# Mutating a nanobody against a PqqD family protein

The target was a PqqD family protein, or possibly one domain of it, from unclassified Theionarchaea.

Target sequence: MRLFVVKTGGRTLRVRKEDFGCAILDRDLYVEGNETVYKVLELFSQGKTLEEAIHILAERENASPEEVRKDVLSLIKMFNDFGWFCEFTETEGE

Starting nanobody, numbered sequentially: QVQLVESGGGLVQTGGSLRLSCAASGRSAFFEAMGWFRQAPGKEREFVSSIPWGDPFYFYANSVKGRFTISRDNAKNTVYLQMNSLKAEDTAVYYCAAPYGTKLTAVHEAQEVYWGQGTQVTVSS

The predicted pose of the binder on its target:
Amino acid sequence: MRLFVVKTGGRTLRVRKEDFGCAILDRDLYVEGNETVYKVLELFSQGKTLEEAIHILAERENASPEEVRKDVLSLIKMFNDFGWFCEFTETEGE
Amino acid sequence: QVQLVESGGGLVQTGGSLRLSCAASGRSAFFEAMGWFRQAPGKEREFVSSIPWGDPFYFYANSVKGRFTISRDNAKNTVYLQMNSLKAEDTAVYYCAAPYGTKLTAVHEAQEVYWGQGTQVTVSS
Repeated sequence: MRLFVVKTGGRTLRVRKEDFGCAILDRDLYVEGNETVYKVLELFSQGKTLEEAIHILAERENASPEEVRKDVLSLIKMFNDFGWFCEFTETEGE
Repeated sequence: QVQLVESGGGLVQTGGSLRLSCAASGRSAFFEAMGWFRQAPGKEREFVSSIPWGDPFYFYANSVKGRFTISRDNAKNTVYLQMNSLKAEDTAVYYCAAPYGTKLTAVHEAQEVYWGQGTQVTVSS
């Protein structure tokens, strides 16, 4: 089981791996996401850019980068609607 | 132009379960999310749970996590709320809601929302 923190846009997301994907705590909301949500959040927690995450996922899943990009961009739109990400503004080299 | 019809409410003992349904009719393409709110006597309406269009998120108020499960049948334009381990504090009128526009969790903010008529849930000991 893996637990990590994603900081973005002044928020701290606590993410836990689950059999269905992941559980995310955002302040007083409890959110369940699927496996793809988990993998994307994990890569962002490691400081990956959007483009890096897409390429890593496509290679790992042996999938078309174009289809992976479509899925990831859809997720990013939803993340932004939640107020989780302001621009992928995690500072590299911490 | 959009109608939301709730069903499944009733009287149940503490620890029991109920399953609420909300069927949507009209232009479902305007729904970016569907969800549930509740209002107990003398209290403000509060968010319970929501599910966005398509994929892959399920939202819950912290007070119901682990006890309530939201799901959707896209073919029927119907959202379900399975309520387990019910407590007296869950007694309320439960309203199905569909915010229109693109906001997924902003149903509790000042914006246009389609509301159902409500279904009473009463939890007794």

All structures were computed, and every change in binding reflects a model's assessment of the predicted interface rather than a measurement.

## P56G and F57Y

In the binder's CDR2, Pro56 touched the target's Asn34, Val37 and Leu75, while Phe57 lay against Val31, Val37, Leu75, Met78, Phe79 and Phe82. The variant looked like a far worse predicted binder than the baseline, here the starting design. No reliable pose emerged. Glycine may have loosened the loop, or tyrosine's hydroxyl may have suited the hydrophobic patch poorly.

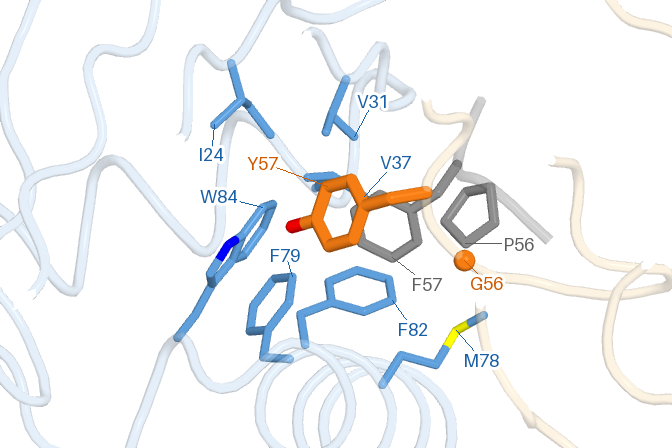
F57Y and P56G laid onto the earlier pose near Val31, Val37 and Phe82, with old side chains gray, new ones orange and target residues blue. Throughout, dashed lines are the polar contacts of just the one model drawn; the description keeps to bonds found in a majority of the models.

## D55L

Asp55 in CDR2 only grazed the target's Met78. Computationally, the binder carrying D55L bound comparably to the baseline, and the mutation was dropped. Leucine reached the target's Ser74 and Met78, but the binder's Pro56 lost Leu75, perhaps cancelling the gain.

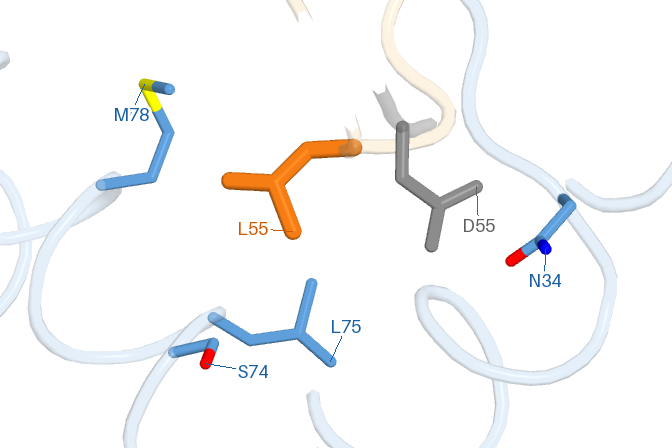
D55L with the target's Ser74, Leu75 and Met78.

## L104P and A106V

In CDR3, Leu104 rested on the target's Met78 and Phe82, whereas Ala106 had no lasting contact. The complex bearing both mutations was predicted to be tighter, and this variant became the baseline. Pro104 made no persistent contact, while Val106 met the target's Asp81. Proline may have stiffened the loop and valine added packing, but their contributions were not separated.

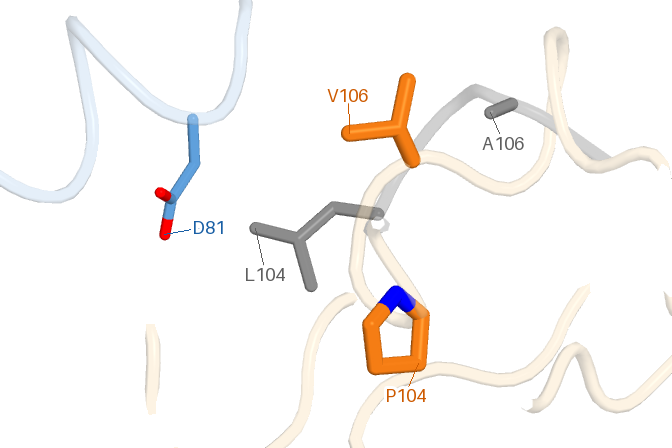
L104P and A106V near the target's Asp81, with the old binder laid onto the new pose.

## F57V and H108M

Phe57 now covered the target's Val31, Val37, Met78, Phe79, Phe82 and Trp84, and His108 in CDR3 touched Leu29. This variant looked much worse than the baseline in the prediction. Val57 retained only Val31 and Met78, Met108 left the target, and the binder's Pro56 lost Asn34. Valine was probably too short for the patch, although H108M may have contributed.

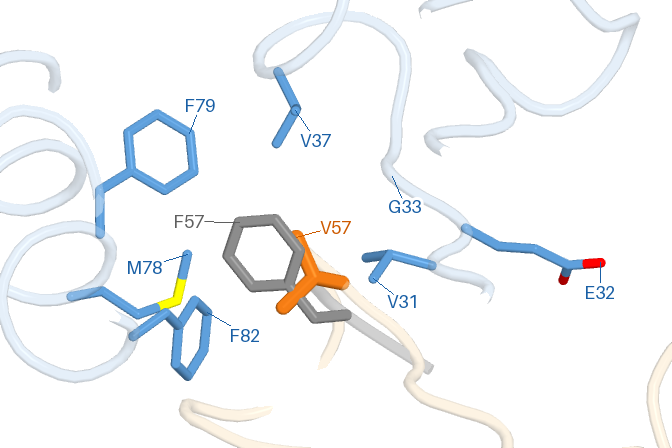
F57V with the target's Val31, Val37, Met78 and Phe82.

## F57T

Phe57, on the same hydrophobic patch, was next replaced alone. Computationally, the binder carrying F57T bound very unfavorably compared with the baseline. The model could not place it with confidence. A short, polar threonine presumably could not replace the ring's broad nonpolar surface.

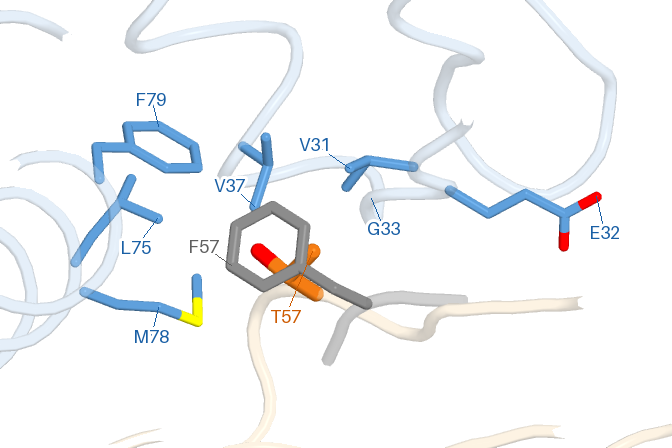
F57T with the target's Val31, Val37, Met78 and Phe79.

## Y58Q

Tyr58 in CDR2 lay against the target's Glu32, and their backbones shared a hydrogen bond. The complex bearing Y58Q was predicted to be looser than the baseline's. Glutamine preserved the bond but lost the packing, apparently offering nothing in exchange.

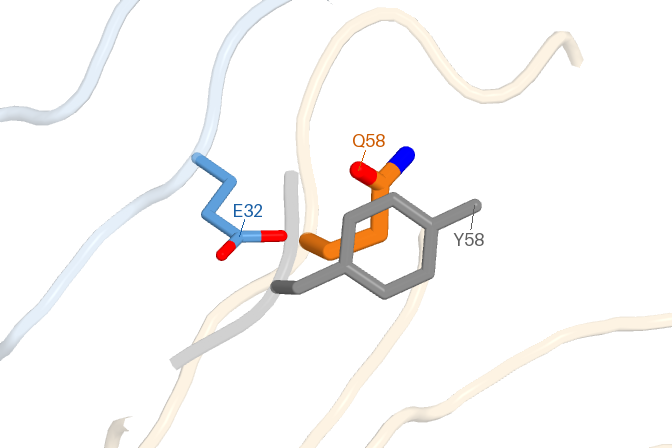
Y58Q with the target's Glu32.

## Y58K and T102P

Tyr58, the partner of the target's Glu32, was mutated together with Thr102, a CDR3 residue without a stable target contact. The variant looked like a better predicted binder and became the baseline. Lys58 kept only the backbone bond, and Pro102 stayed clear of the target, so the contacts did not explain the gain. Lysine's positive charge may have complemented Glu32, or proline may have steadied CDR3.

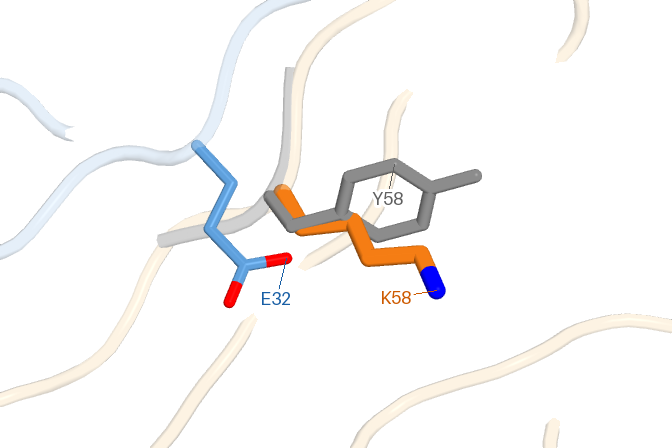
Y58K with the target's Glu32.

## K58N and K103Y

Lys58 held the backbone bond to the target's Glu32, and Lys103 in CDR3 touched Asp81. Computationally, this variant bound less favorably than the baseline. Asn58 kept the bond, while Tyr103 hydrogen-bonded to the target's Asp26 and Trp84 and packed against them, Leu29 and Phe82. The binder's Pro56 gained Met78, but His108 lost Leu29. Removing positive charges beside acidic residues may have outweighed the added contacts.

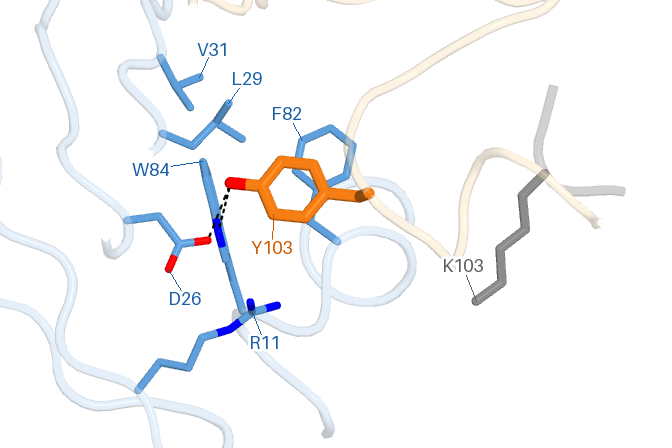
K103Y near the target's Asp26, Leu29, Phe82 and Trp84, with the old binder laid onto the new pose.

## P56T

The binder's Pro56 sat against the target's Asn34, Val37 and Leu75. With P56T, the modelled complex was tighter, and the mutation was carried into the baseline. Thr56 traded that packing for a backbone hydrogen bond with Asn34, plausibly because threonine has the amide hydrogen that proline lacks. Elsewhere, the binder's framework residue Asn62 formed a hydrogen bond to the backbone of Asp28, and Val106 reached Phe82.

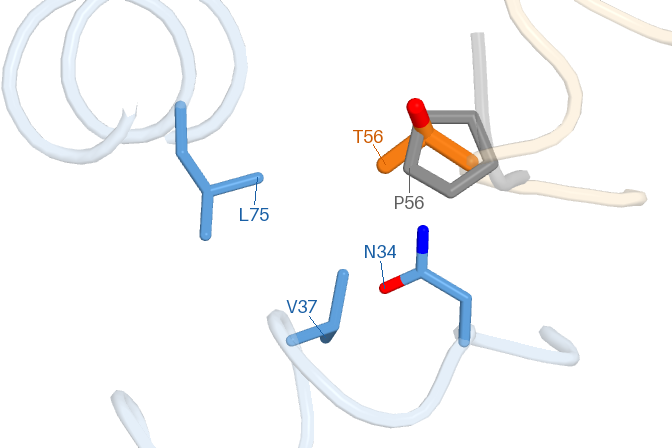
P56T with the target's Asn34, Val37 and Leu75.

## F57L and V106A

Phe57 spanned the target's hydrophobic patch, now including Leu75, and Val106 touched Asp81 and Phe82. The variant looked neither better nor worse than the baseline in the prediction and was not kept. Leu57 touched only Val37 and Phe82, Ala106 only Asp81, and the binder's Asn62 lost Asp28. However, the binder's Thr105 gained hydrogen bonds to Asp81 and Thr56 settled against Asn34, which may have compensated.

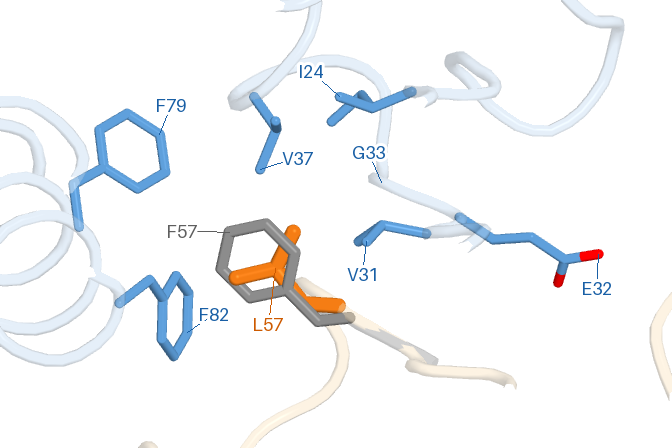
F57L with the target's Val31, Val37, Phe79 and Phe82.

## F57V and K58Y

The binder's Phe57 covered the hydrophobic patch, and neighboring Lys58 paired with the backbone of the target's Glu32. Computationally, the binder carrying both mutations bound unfavorably compared with the baseline. Val57 reached only Val31, Met78 and Phe82. Tyr58 restored packing on Glu32 and the binder's Phe59 gained Leu29, but Asn62 lost its bond to Asp28. Valine's short reach was again a likely cause, possibly with the lost charge.

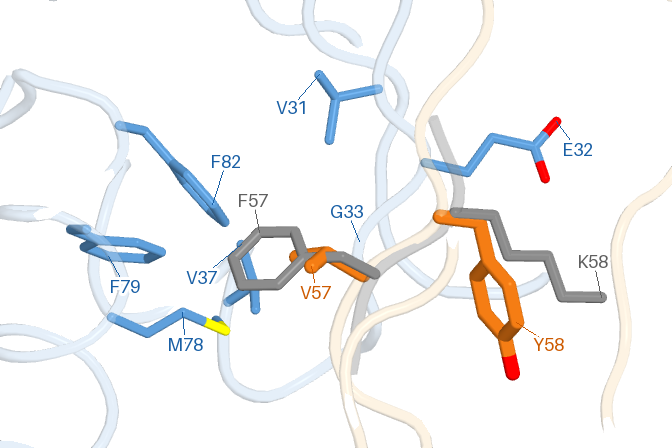
F57V and K58Y with the target's Val31, Glu32, Met78 and Phe82.

## T56S

The binder's Thr56 shared a backbone hydrogen bond with the target's Asn34. The predicted complex bearing T56S was about as tight as the baseline's, so threonine stayed. Serine preserved the bond and the binder's Asp55 added another to Asn34, while Phe57 lost Val31 and Asn62 stopped packing on Asp28. The backbone at position 56 thus seemed to matter more than threonine's methyl group.

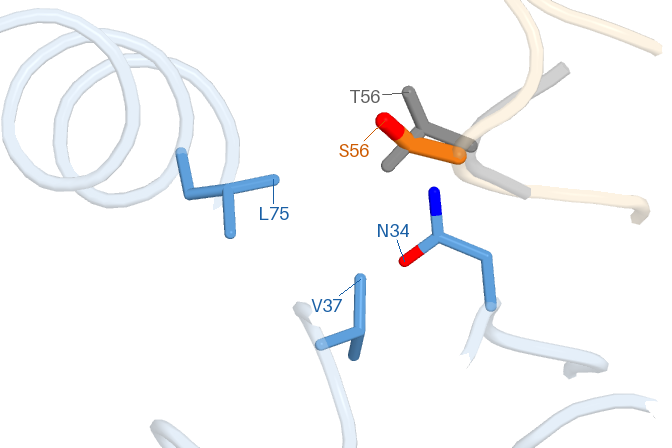
T56S with the target's Asn34, Val37 and Leu75.

## F57T with Thr56 in place

Phe57, still spread across the target's hydrophobic patch, was again changed to threonine. The variant looked like a far worse predicted binder than the baseline. Thr57 touched only Val31 and Met78, while the binder's Asn62 lost its bond to Asp28 and Lys103 lost Asp81. The intervening gains apparently could not offset a small, polar residue here.

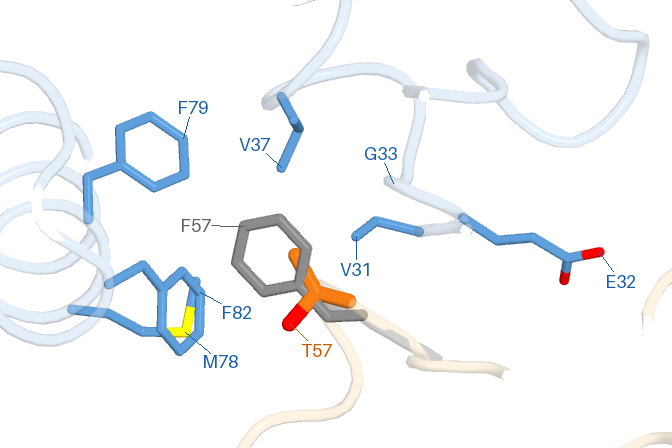
F57T with the target's Val31, Val37, Met78 and Phe82.

## F59R and K103L

Phe59 in CDR2 rested on the target's Val31 and Phe82, and Lys103 touched Asp81. Computationally, this variant bound far less favorably than the baseline. It yielded no trustworthy pose. Either mutation could have been responsible, since one put a charge against nonpolar residues and the other removed a charge beside an aspartate.

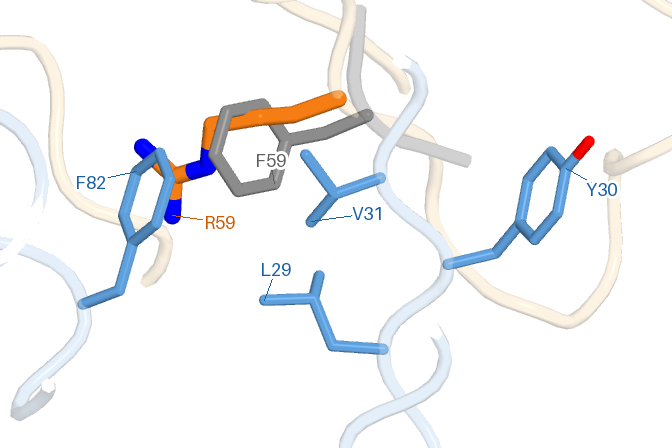
F59R with the target's Leu29, Val31 and Phe82.

## T105A

Thr105 in CDR3 lay against the target's Met78. The complex bearing T105A was predicted to be much looser than the baseline's. Alanine had no lasting contact, and the binder's Val106 lost Asp81, suggesting that threonine helped seat this stretch of loop on the target's helix.

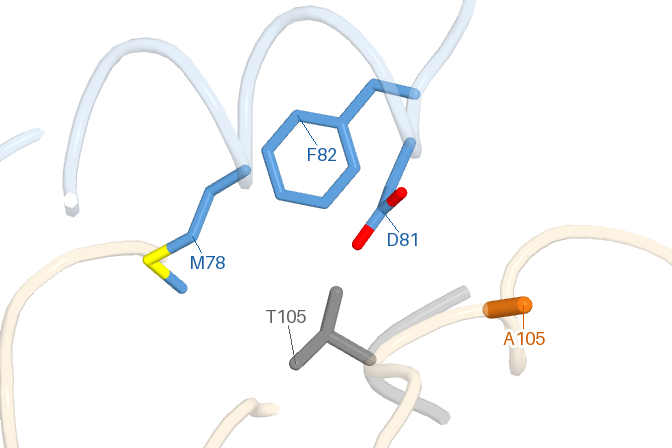
T105A with the target's Met78, Asp81 and Phe82.

## K103R and T105V

The binder's Lys103 and Thr105 touched the target's Asp81 and Met78, respectively. The variant looked much worse than the baseline in the prediction. Arg103 left the target, Val105 shifted to Phe82, and the binder's Val106 and His108 lost their contacts. Retaining charge and approximate shape was not enough; threonine's hydroxyl may have mattered, though arginine could also have displaced the loop.

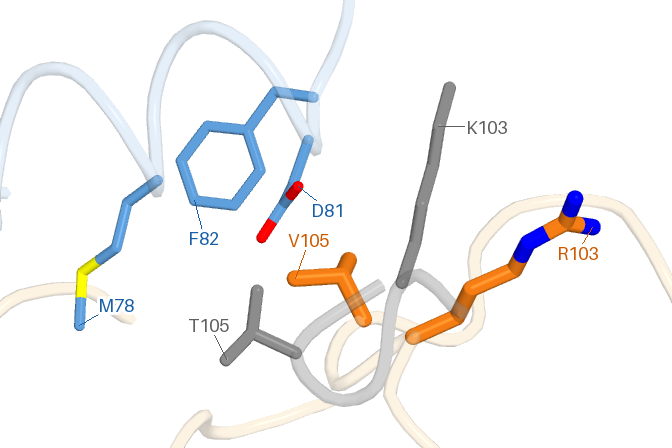
T105V and K103R with the target's Met78, Asp81 and Phe82.

## F57M and V106I

The binder's Phe57 covered the hydrophobic patch, and Val106 touched the target's Asp81 and Phe82. Computationally, this variant bound unfavorably compared with the baseline. Met57 retained Val31, Phe79, Phe82 and Trp84, and Ile106 kept valine's partners. The binder's Lys103 and Thr105 lost their contacts, and Asn62 its bond to Asp28. Methionine's flexibility or isoleucine's extra bulk may have unsettled the fit.

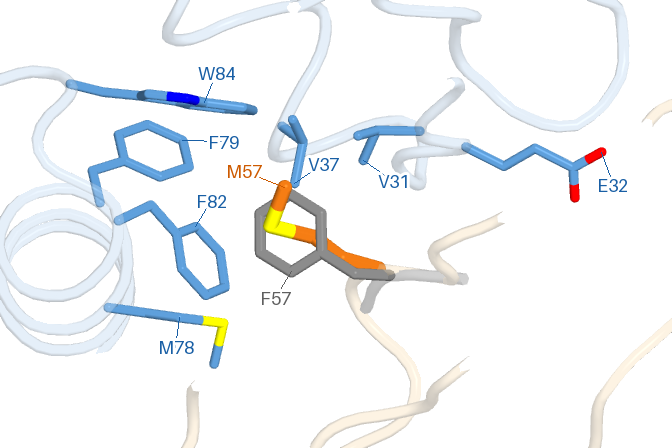
F57M with the target's Val31, Phe79, Phe82 and Trp84.

## The final design

The best design combined P56T, Y58K, T102P, L104P and A106V. It was predicted to bind far better than the starting nanobody, with a confidently modelled interface.

Final sequence: QVQLVESGGGLVQTGGSLRLSCAASGRSAFFEAMGWFRQAPGKEREFVSSIPWGDTFKFYANSVKGRFTISRDNAKNTVYLQMNSLKAEDTAVYYCAAPYGPKPTVVHEAQEVYWGQGTQVTVSS

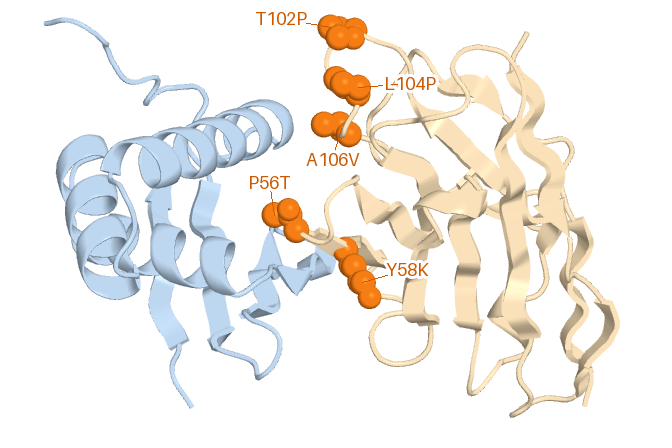
The final complex, with the target pale blue, the binder pale orange and side chains that differ from the start as orange spheres.

## What the target wants from a binder

The predictions favored a large hydrophobic side chain at binder position 57, facing the target's patch around Val31, Val37, Met78 and Phe82. Phenylalanine was never bettered, and leucine was tolerated alongside V106A. Phe59 extended this nonpolar surface.

They also favored backbone pairing along the target's strand and adjoining loop, with binder positions 60, 58 and 56 bonding to Tyr30, Glu32 and Asn34. Threonine or serine suited position 56 better than proline. Lysine at 58 was favored together with Pro102, whereas glutamine fell short of tyrosine.

In CDR3, the predictions favored Thr105 against the target's Met78, with Lys103 and Val106 at Asp81. Prolines at 102 and 104 accompanied gains, though neither was tested alone.

The clearest things to avoid were threonine at 57 and alanine at 105. Variants with valine at 57, arginine at 59 or a replacement for Lys103 also had weaker predicted binding, although each carried a second mutation.